# Substitutions in a minibinder against an ArpU family transcriptional regulator

The target is an ArpU family transcriptional regulator from Bacillota, possibly a single domain of it: MDFMLPEIDRKATKKAVEAALEKYRIFLLTLKLDQLPKVTQHYSLVPAKTNQFHSSTEEMAIRNADYERERAEYIQRIVEAVNRLDYWERAVIIRRYMNEEEVFDYAVYNELGMSHRNYYRLKSRAFYKLAFALEIEVYRKRRRDEP

The starting minibinder has 69 residues: SYEEVLEKLYNIFKRILKFGAADEFPPSSVEMLAEGAVENLEQKYGVTISKETAAALYAGAIKEHAENQ

Backbone model:
């Protein structure tokens, strides 16, 4: 049992969270609207209905049943992780990363009326919370145990 | 306009191909995402995009993606 709490690789963890959110954004652009979560005025996500398989291409739906299930599970994990964030953390993440169109950080913190410093503090906290909730955090190599 | 929707579709195709190259999407799911993008834009903007037009845009995005590798 090799137990030691390794140090988080902040840069790699940030990249993993950004990739996960980009994958979600691609779904915003490629799924039917009734398959997507809805955003409330309080920055929470309401899941879509499940088991919606009436595609315009029946052959594709049959061929990709496992994909459809994995996609639904992914969206649910994102929804649950984001909904656990505090109010302003959710606002930052949803406005910055969970819209169809990409916006810059400065546009988000100006729109939300928060300082540059507070924005990045909230974003950093949100990223770590998301990384652990999604189980995608990256650890630095502690050391190599050679053969 | 319809032309603006087609431009959006082309850009979505490029984005799917760029992200899919990292093995996050199996090849068959890339095709499903592309078809989903057409349906998404049809639903959102109330237009009809022919299969021929979508296929031409997708083929163009594939070629552009390959040239930028």
């Amino acid at each position: 049992m090799d137990f030691m709490l390794p140090e988080i690789d902040r840069k790699a963890t940030k990249k993993a969270v950004e990739a996960a959110l980009e994958k979600y954004r691609i779904f915003l652009l490629t799924l039917k609207l009734d398959q997507l979560p809805k955003v409330t005025q309080h920055y929470s996500l309401v899941p879509a209905k499940t088991n919606q398989f009436h595609s315009s291409t029946e052959e594709m739906a049959i061929r990709n049943a496992d994909y459809e299930r994995e996609r639904a599970e992914y969206i649910q994990r994102i929804v649950e992780a984001v909904n656990r964030l505090d109010y302003w953390e959710r606002a930052v993440i949803i406005r910055r990363y969970m819209n169809e169109e990409e916006v810059f950080d400065y546009a988000v913190y100006n729109e939300l009326g928060m300082s540059h410093r507070n924005y990045y503090r909230l974003k950093s906290r949100a990223f770590y919370k998301l990384a652990f909730a999604l189980e995608i955090e990256v650890y630095r190599k502690r050391r190599r145990d050679e053969p | 306009s319809y032309e603006e929707v087609l431009e959006k579709l082309y850009n979505i195709f490029k984005r799917i191909l760029k992200f899919g190259a990292a093995d996050e999407f199996p090849p068959s799911s890339v095709e499903m995402l592309a078809e989903g993008a057409v349906e998404n834009l049809e639903q959102k903007y109330g237009v009809t995009i022919s299969k021929e037009t979508a296929a031409a845009l997708y083929a163009g995005a594939i070629k552009e993606h390959a040239e930028n590798q």

The site centers on a largely helical stretch of the target, where nonpolar I26, F27 and L29 lie alongside T30 and the charged E22, K23 and R25. Target Y67 sits on another helix, and target E100 in a loop.

The binder initially engages this surface with I12, R15, I16 and F19 from helix 1, F25 from the following loop, and M32, L33, N40, Q43 and K44 from helix 2. All structures here are predicted, and every outcome comes from scoring their interfaces rather than from measurement. Each variant is built on the current lead and compared with it.

## K44E

This variant is far inferior to the starting design by the score. Binder K44, on helix 2, forms a salt bridge with target E100, whereas the glutamate version has no reliable bound pose. Replacing an attraction with two neighboring negative charges is the likely cause.

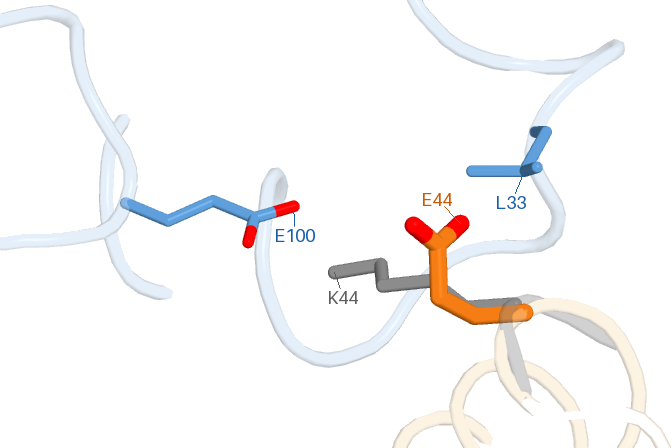
K44E overlaid on the earlier pose near target L33 and E100, with the old side chain gray, the new one orange and target residues blue. The close-ups each come from a single predicted structure, whose polar contacts are dashed; the description keeps to bonds found in a majority of the models.

## F19V

F19V is computed to be strongly unfavorable. The binder's helix 1 phenylalanine rests against target E22, K23 and I26, and with valine the complex is no longer confidently predicted. In this background, the interface seems to depend on the ring's reach.

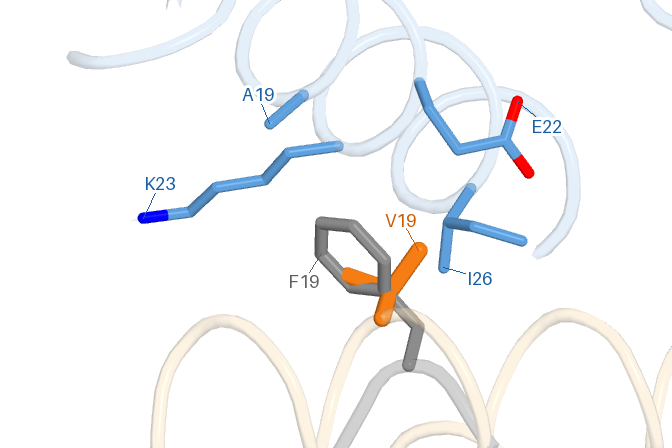
F19V with target A19, E22, K23 and I26.

## N40D

By the score, aspartate is far inferior. Binder N40, on helix 2, hydrogen bonds to the backbone of target L28 and L31 and lies against L29 and T30. The variant cannot be placed with confidence. Aspartate has a similar shape but adds a charge and lacks the amide donor, which probably suits this backbone poorly.

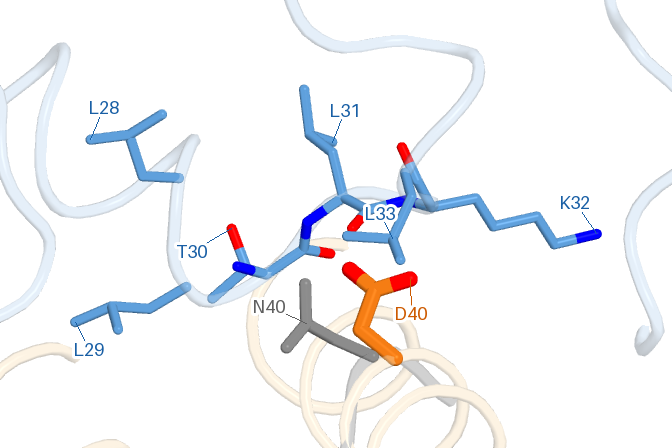
N40D laid onto the earlier pose, with target L28 through L33.

## E24D

This substitution is computed to be unfavorable. Binder E24, in the loop, only grazes target K23, and D24 makes no consistent contact. Elsewhere, binder F25 loses target K23 and binder N40 loses target T30, while binder K44 picks up target L33. The shorter side chain may act indirectly by shifting the loop.

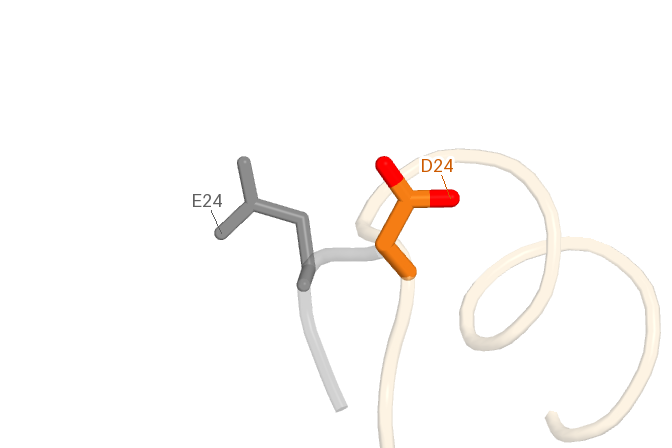
E24D with the old binder laid onto the new pose and no target residue near enough to draw.

## R15W

Tryptophan comes out far inferior by the score. Binder R15, on helix 1, makes a salt bridge with target E22 and lies against target R25 despite their like charges. No dependable pose emerges for W15, plausibly because a bulky neutral ring cannot replace the ion pair.

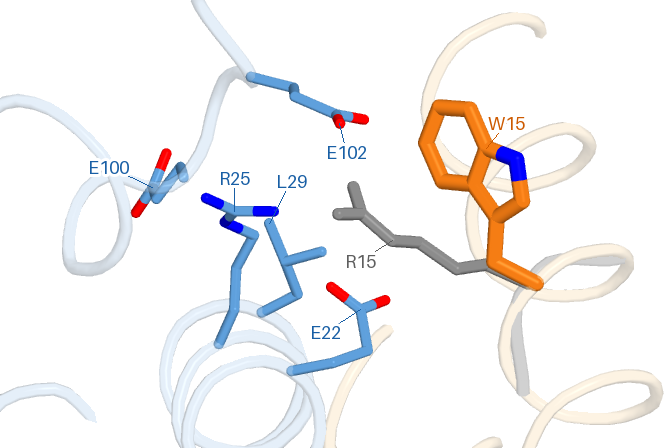
R15W overlaid on the earlier pose, with target E22, R25, L29, E100 and E102.

## A37V

The computed effect of A37V is strongly unfavorable. Binder A37, on helix 2, just brushes target L29 and T30, and valine leaves the binding mode uncertain. Such light contact explains little, though a branched side chain may not fit here.

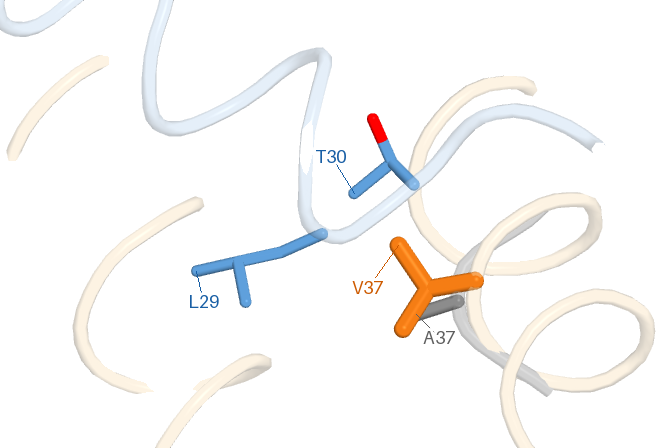
A37V laid onto the earlier pose beside target L29 and T30.

## S29Y

S29Y is superior by the score and becomes the current lead. On binder helix 2, serine hardly reaches target Y67, while tyrosine packs against it. Binder S28 also gains a hydrogen bond to Y67, although binder F25 and N40 lose their contacts with target K23 and T30, respectively. The added aromatic packing and hydrogen bond appear to outweigh those losses.

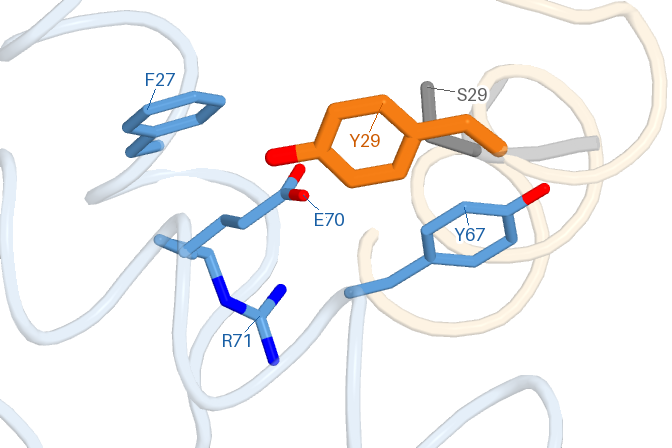
S29Y with target F27, Y67, E70 and R71.

## N40W

Against the S29Y lead, N40W is computed to be highly unfavorable. Binder N40 hydrogen bonds to the backbone of target L28 and L31 and contacts L29, but W40 yields no trustworthy pose. An indole is probably too large for such a close approach to the backbone.

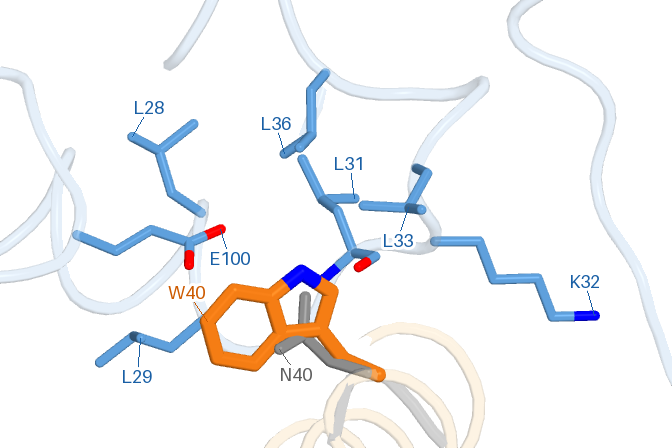
N40W overlaid on the earlier pose, with target residues including L28, L29 and L31.

## Y29E

Glutamate is inferior to tyrosine by the score. Binder residue 29 still contacts target Y67, binder R15 gains a salt bridge with target E102, and binder F19 gains contacts with target A19 and E22. The contacts alone do not explain the decline, but glutamate may be a poorer packing partner for Y67 than another ring.

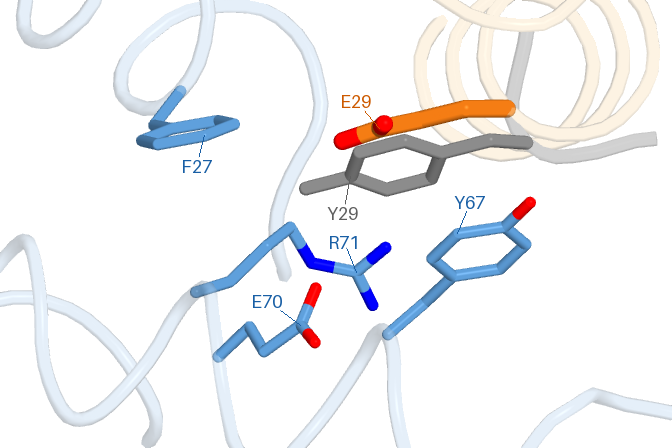
Y29E with target F27, Y67, E70 and R71.

## L33G

This variant is computed to be strongly unfavorable. Binder L33, on helix 2, sits against target F27 and T30, and the glycine version has no well-defined placement. Removing the side chain likely leaves a gap in the nonpolar interface and may also loosen the helix.

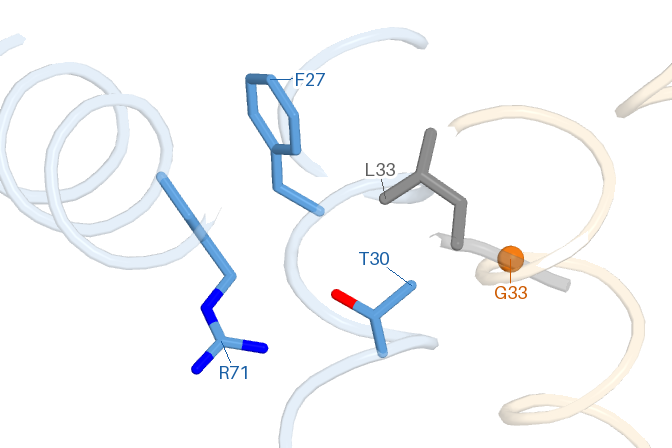
Binder L33G with target F27, T30 and R71.

## Y29K

By the score, Y29K is inferior to the current lead. The binder tyrosine's packing against target Y67 gives way to a glancing contact between lysine and target E70. With both charges falling short, the preference here seems to be for aromatic surface.

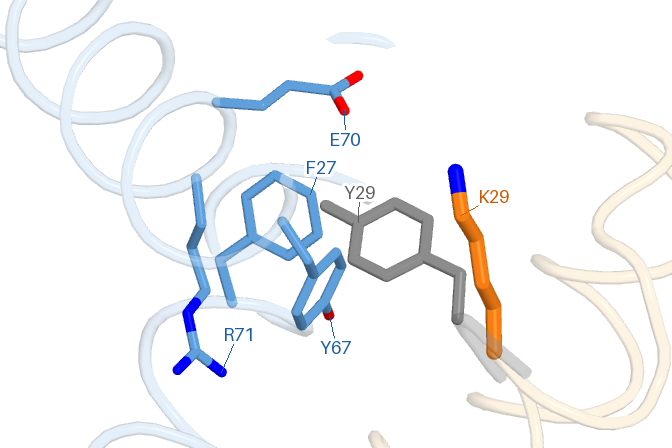
Y29K with target F27, Y67, E70 and R71.

## M32F

M32F is computed to be favorable, making S29Y/M32F the current lead. Binder M32, on helix 2, already lies against target N64, Y67 and E68. Phenylalanine keeps those partners and also reaches target R71. Its broad, rigid ring probably covers this helical face better than flexible methionine.

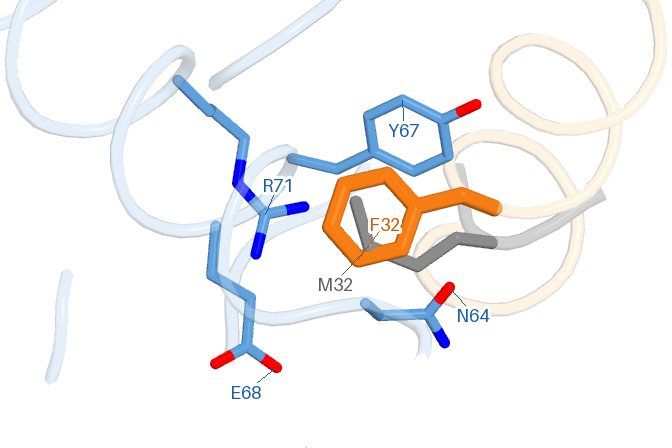
M32F with target N64, Y67, E68 and R71.

## N40D on S29Y/M32F

In this background, N40D is again far inferior by the score. Binder N40 contacts target L29 and hydrogen bonds to the backbone of target L31, while D40 gives no reliable complex. The gains around target Y67 apparently cannot compensate for replacing the amide.

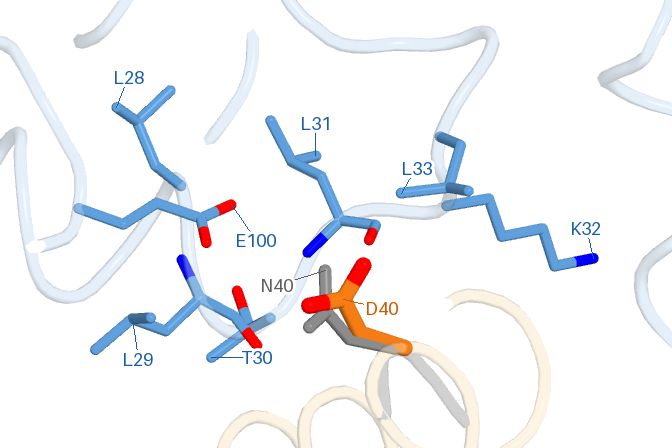
N40D laid onto the earlier pose, with target L28 through L33 and E100.

## L33M

Methionine is computed to be strongly unfavorable. Binder M33 touches target F27 and T30 just as leucine does, so the contacts do not account for the drop. The fit may depend on leucine's particular branched shape.

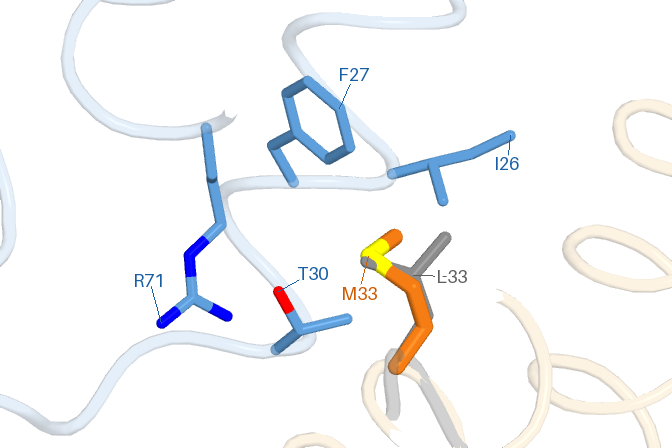
Binder L33M with target I26, F27, T30 and R71.

## G36Q

The G36Q variant is far inferior by the score. Binder G36, on helix 2, makes only marginal contact with target L29 and T30. Glutamine packs against T30 and hydrogen bonds to target R71. Binder R15 also gains target I26, and binder N40 gains a hydrogen bond to the backbone of target L29. These additions leave the result unexplained, although a larger residue might disturb the close approach of the helices.

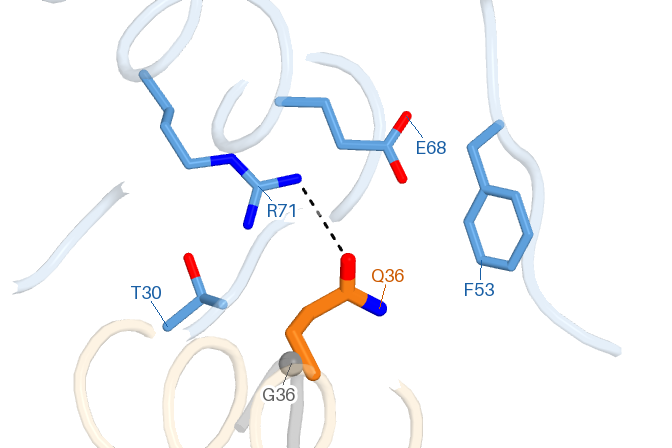
G36Q with target T30, F53, E68 and R71.

## F19V on S29Y/M32F

Here F19V is superior by the score, and the current lead becomes F19V/S29Y/M32F. Binder V19 retains the phenylalanine's contacts with target K23 and I26. Binder R15 now reaches target I26, and binder D23 packs against target K23 and forms a salt bridge with it.

The same substitution is strongly unfavorable in the starting design. One interpretation is that the two helix 2 substitutions now hold the pose, allowing helix 1 to settle around a smaller side chain.

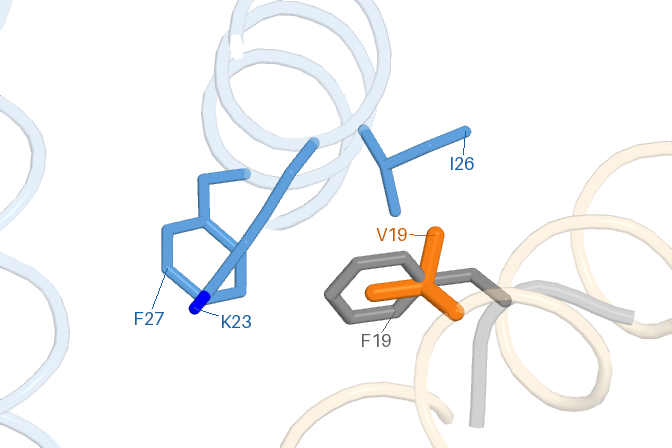
F19V with target K23, I26 and F27.

## L33V

The computed effect of L33V is highly unfavorable. Binder V33 keeps target T30 but loses target F27, while binder I16 gains target I26. Valine appears too short to span both of leucine's partners.

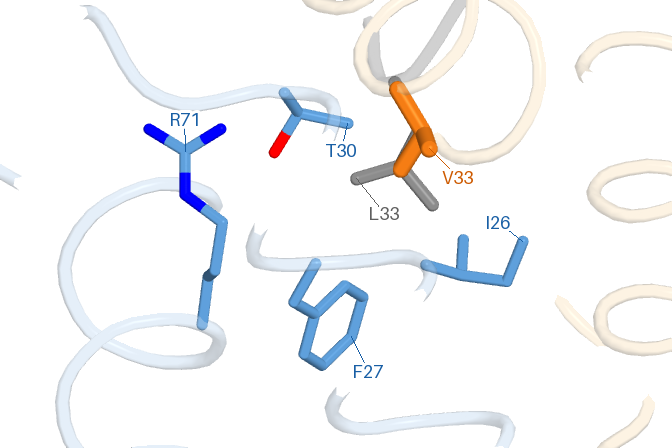
Binder L33V with target I26, F27, T30 and R71.

## L33D

By the score, L33D is far inferior to the current lead. Binder L33 packs against target F27 and T30, and with aspartate no convincing pose remains. Placing a charge against this largely nonpolar patch is probably costly.

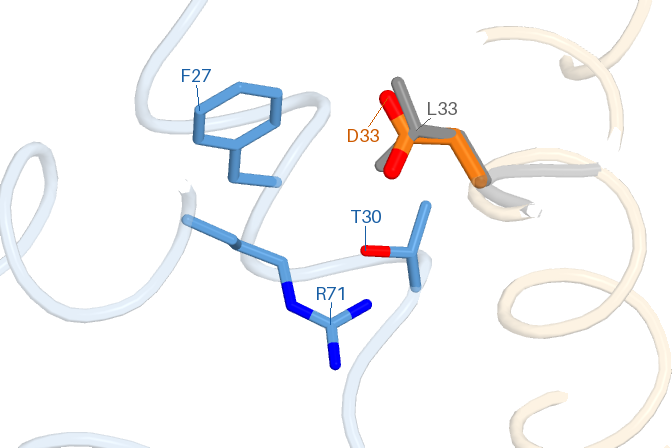
Binder L33D overlaid on the earlier pose, with target F27, T30 and R71.

## The resulting design and what the target prefers

The best design is F19V/S29Y/M32F, which is far superior to the start by the score and has a confidently predicted interface.

Its sequence is: SYEEVLEKLYNIFKRILKVGAADEFPPSYVEFLAEGAVENLEQKYGVTISKETAAALYAGAIKEHAENQ

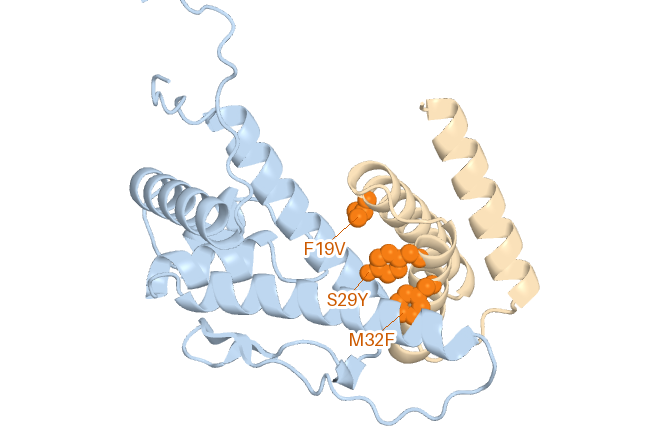
The whole final complex, with the target pale blue, the binder pale orange and the F19V/S29Y/M32F side chains as orange spheres.

The predictions favor leucine at binder position 33 against target F27 and T30, and asparagine at binder position 40 against the backbone of target L31. Every replacement tried at either position is strongly unfavorable, even a conservative one. They also favor keeping binder G36 and A37 small, and retaining binder R15 and K44 as positive partners for target E22 and E100.

Around target Y67, the predicted preference is for aromatic side chains, namely binder Y29 and F32. With both present, valine is favored at binder position 19 against target K23 and I26, whereas the starting background favors phenylalanine. For predicted binding, avoid charges at binder position 29, acidic residues at 33, 40 or 44, added bulk at 36, 37 or 40, and shortening E24 to aspartate.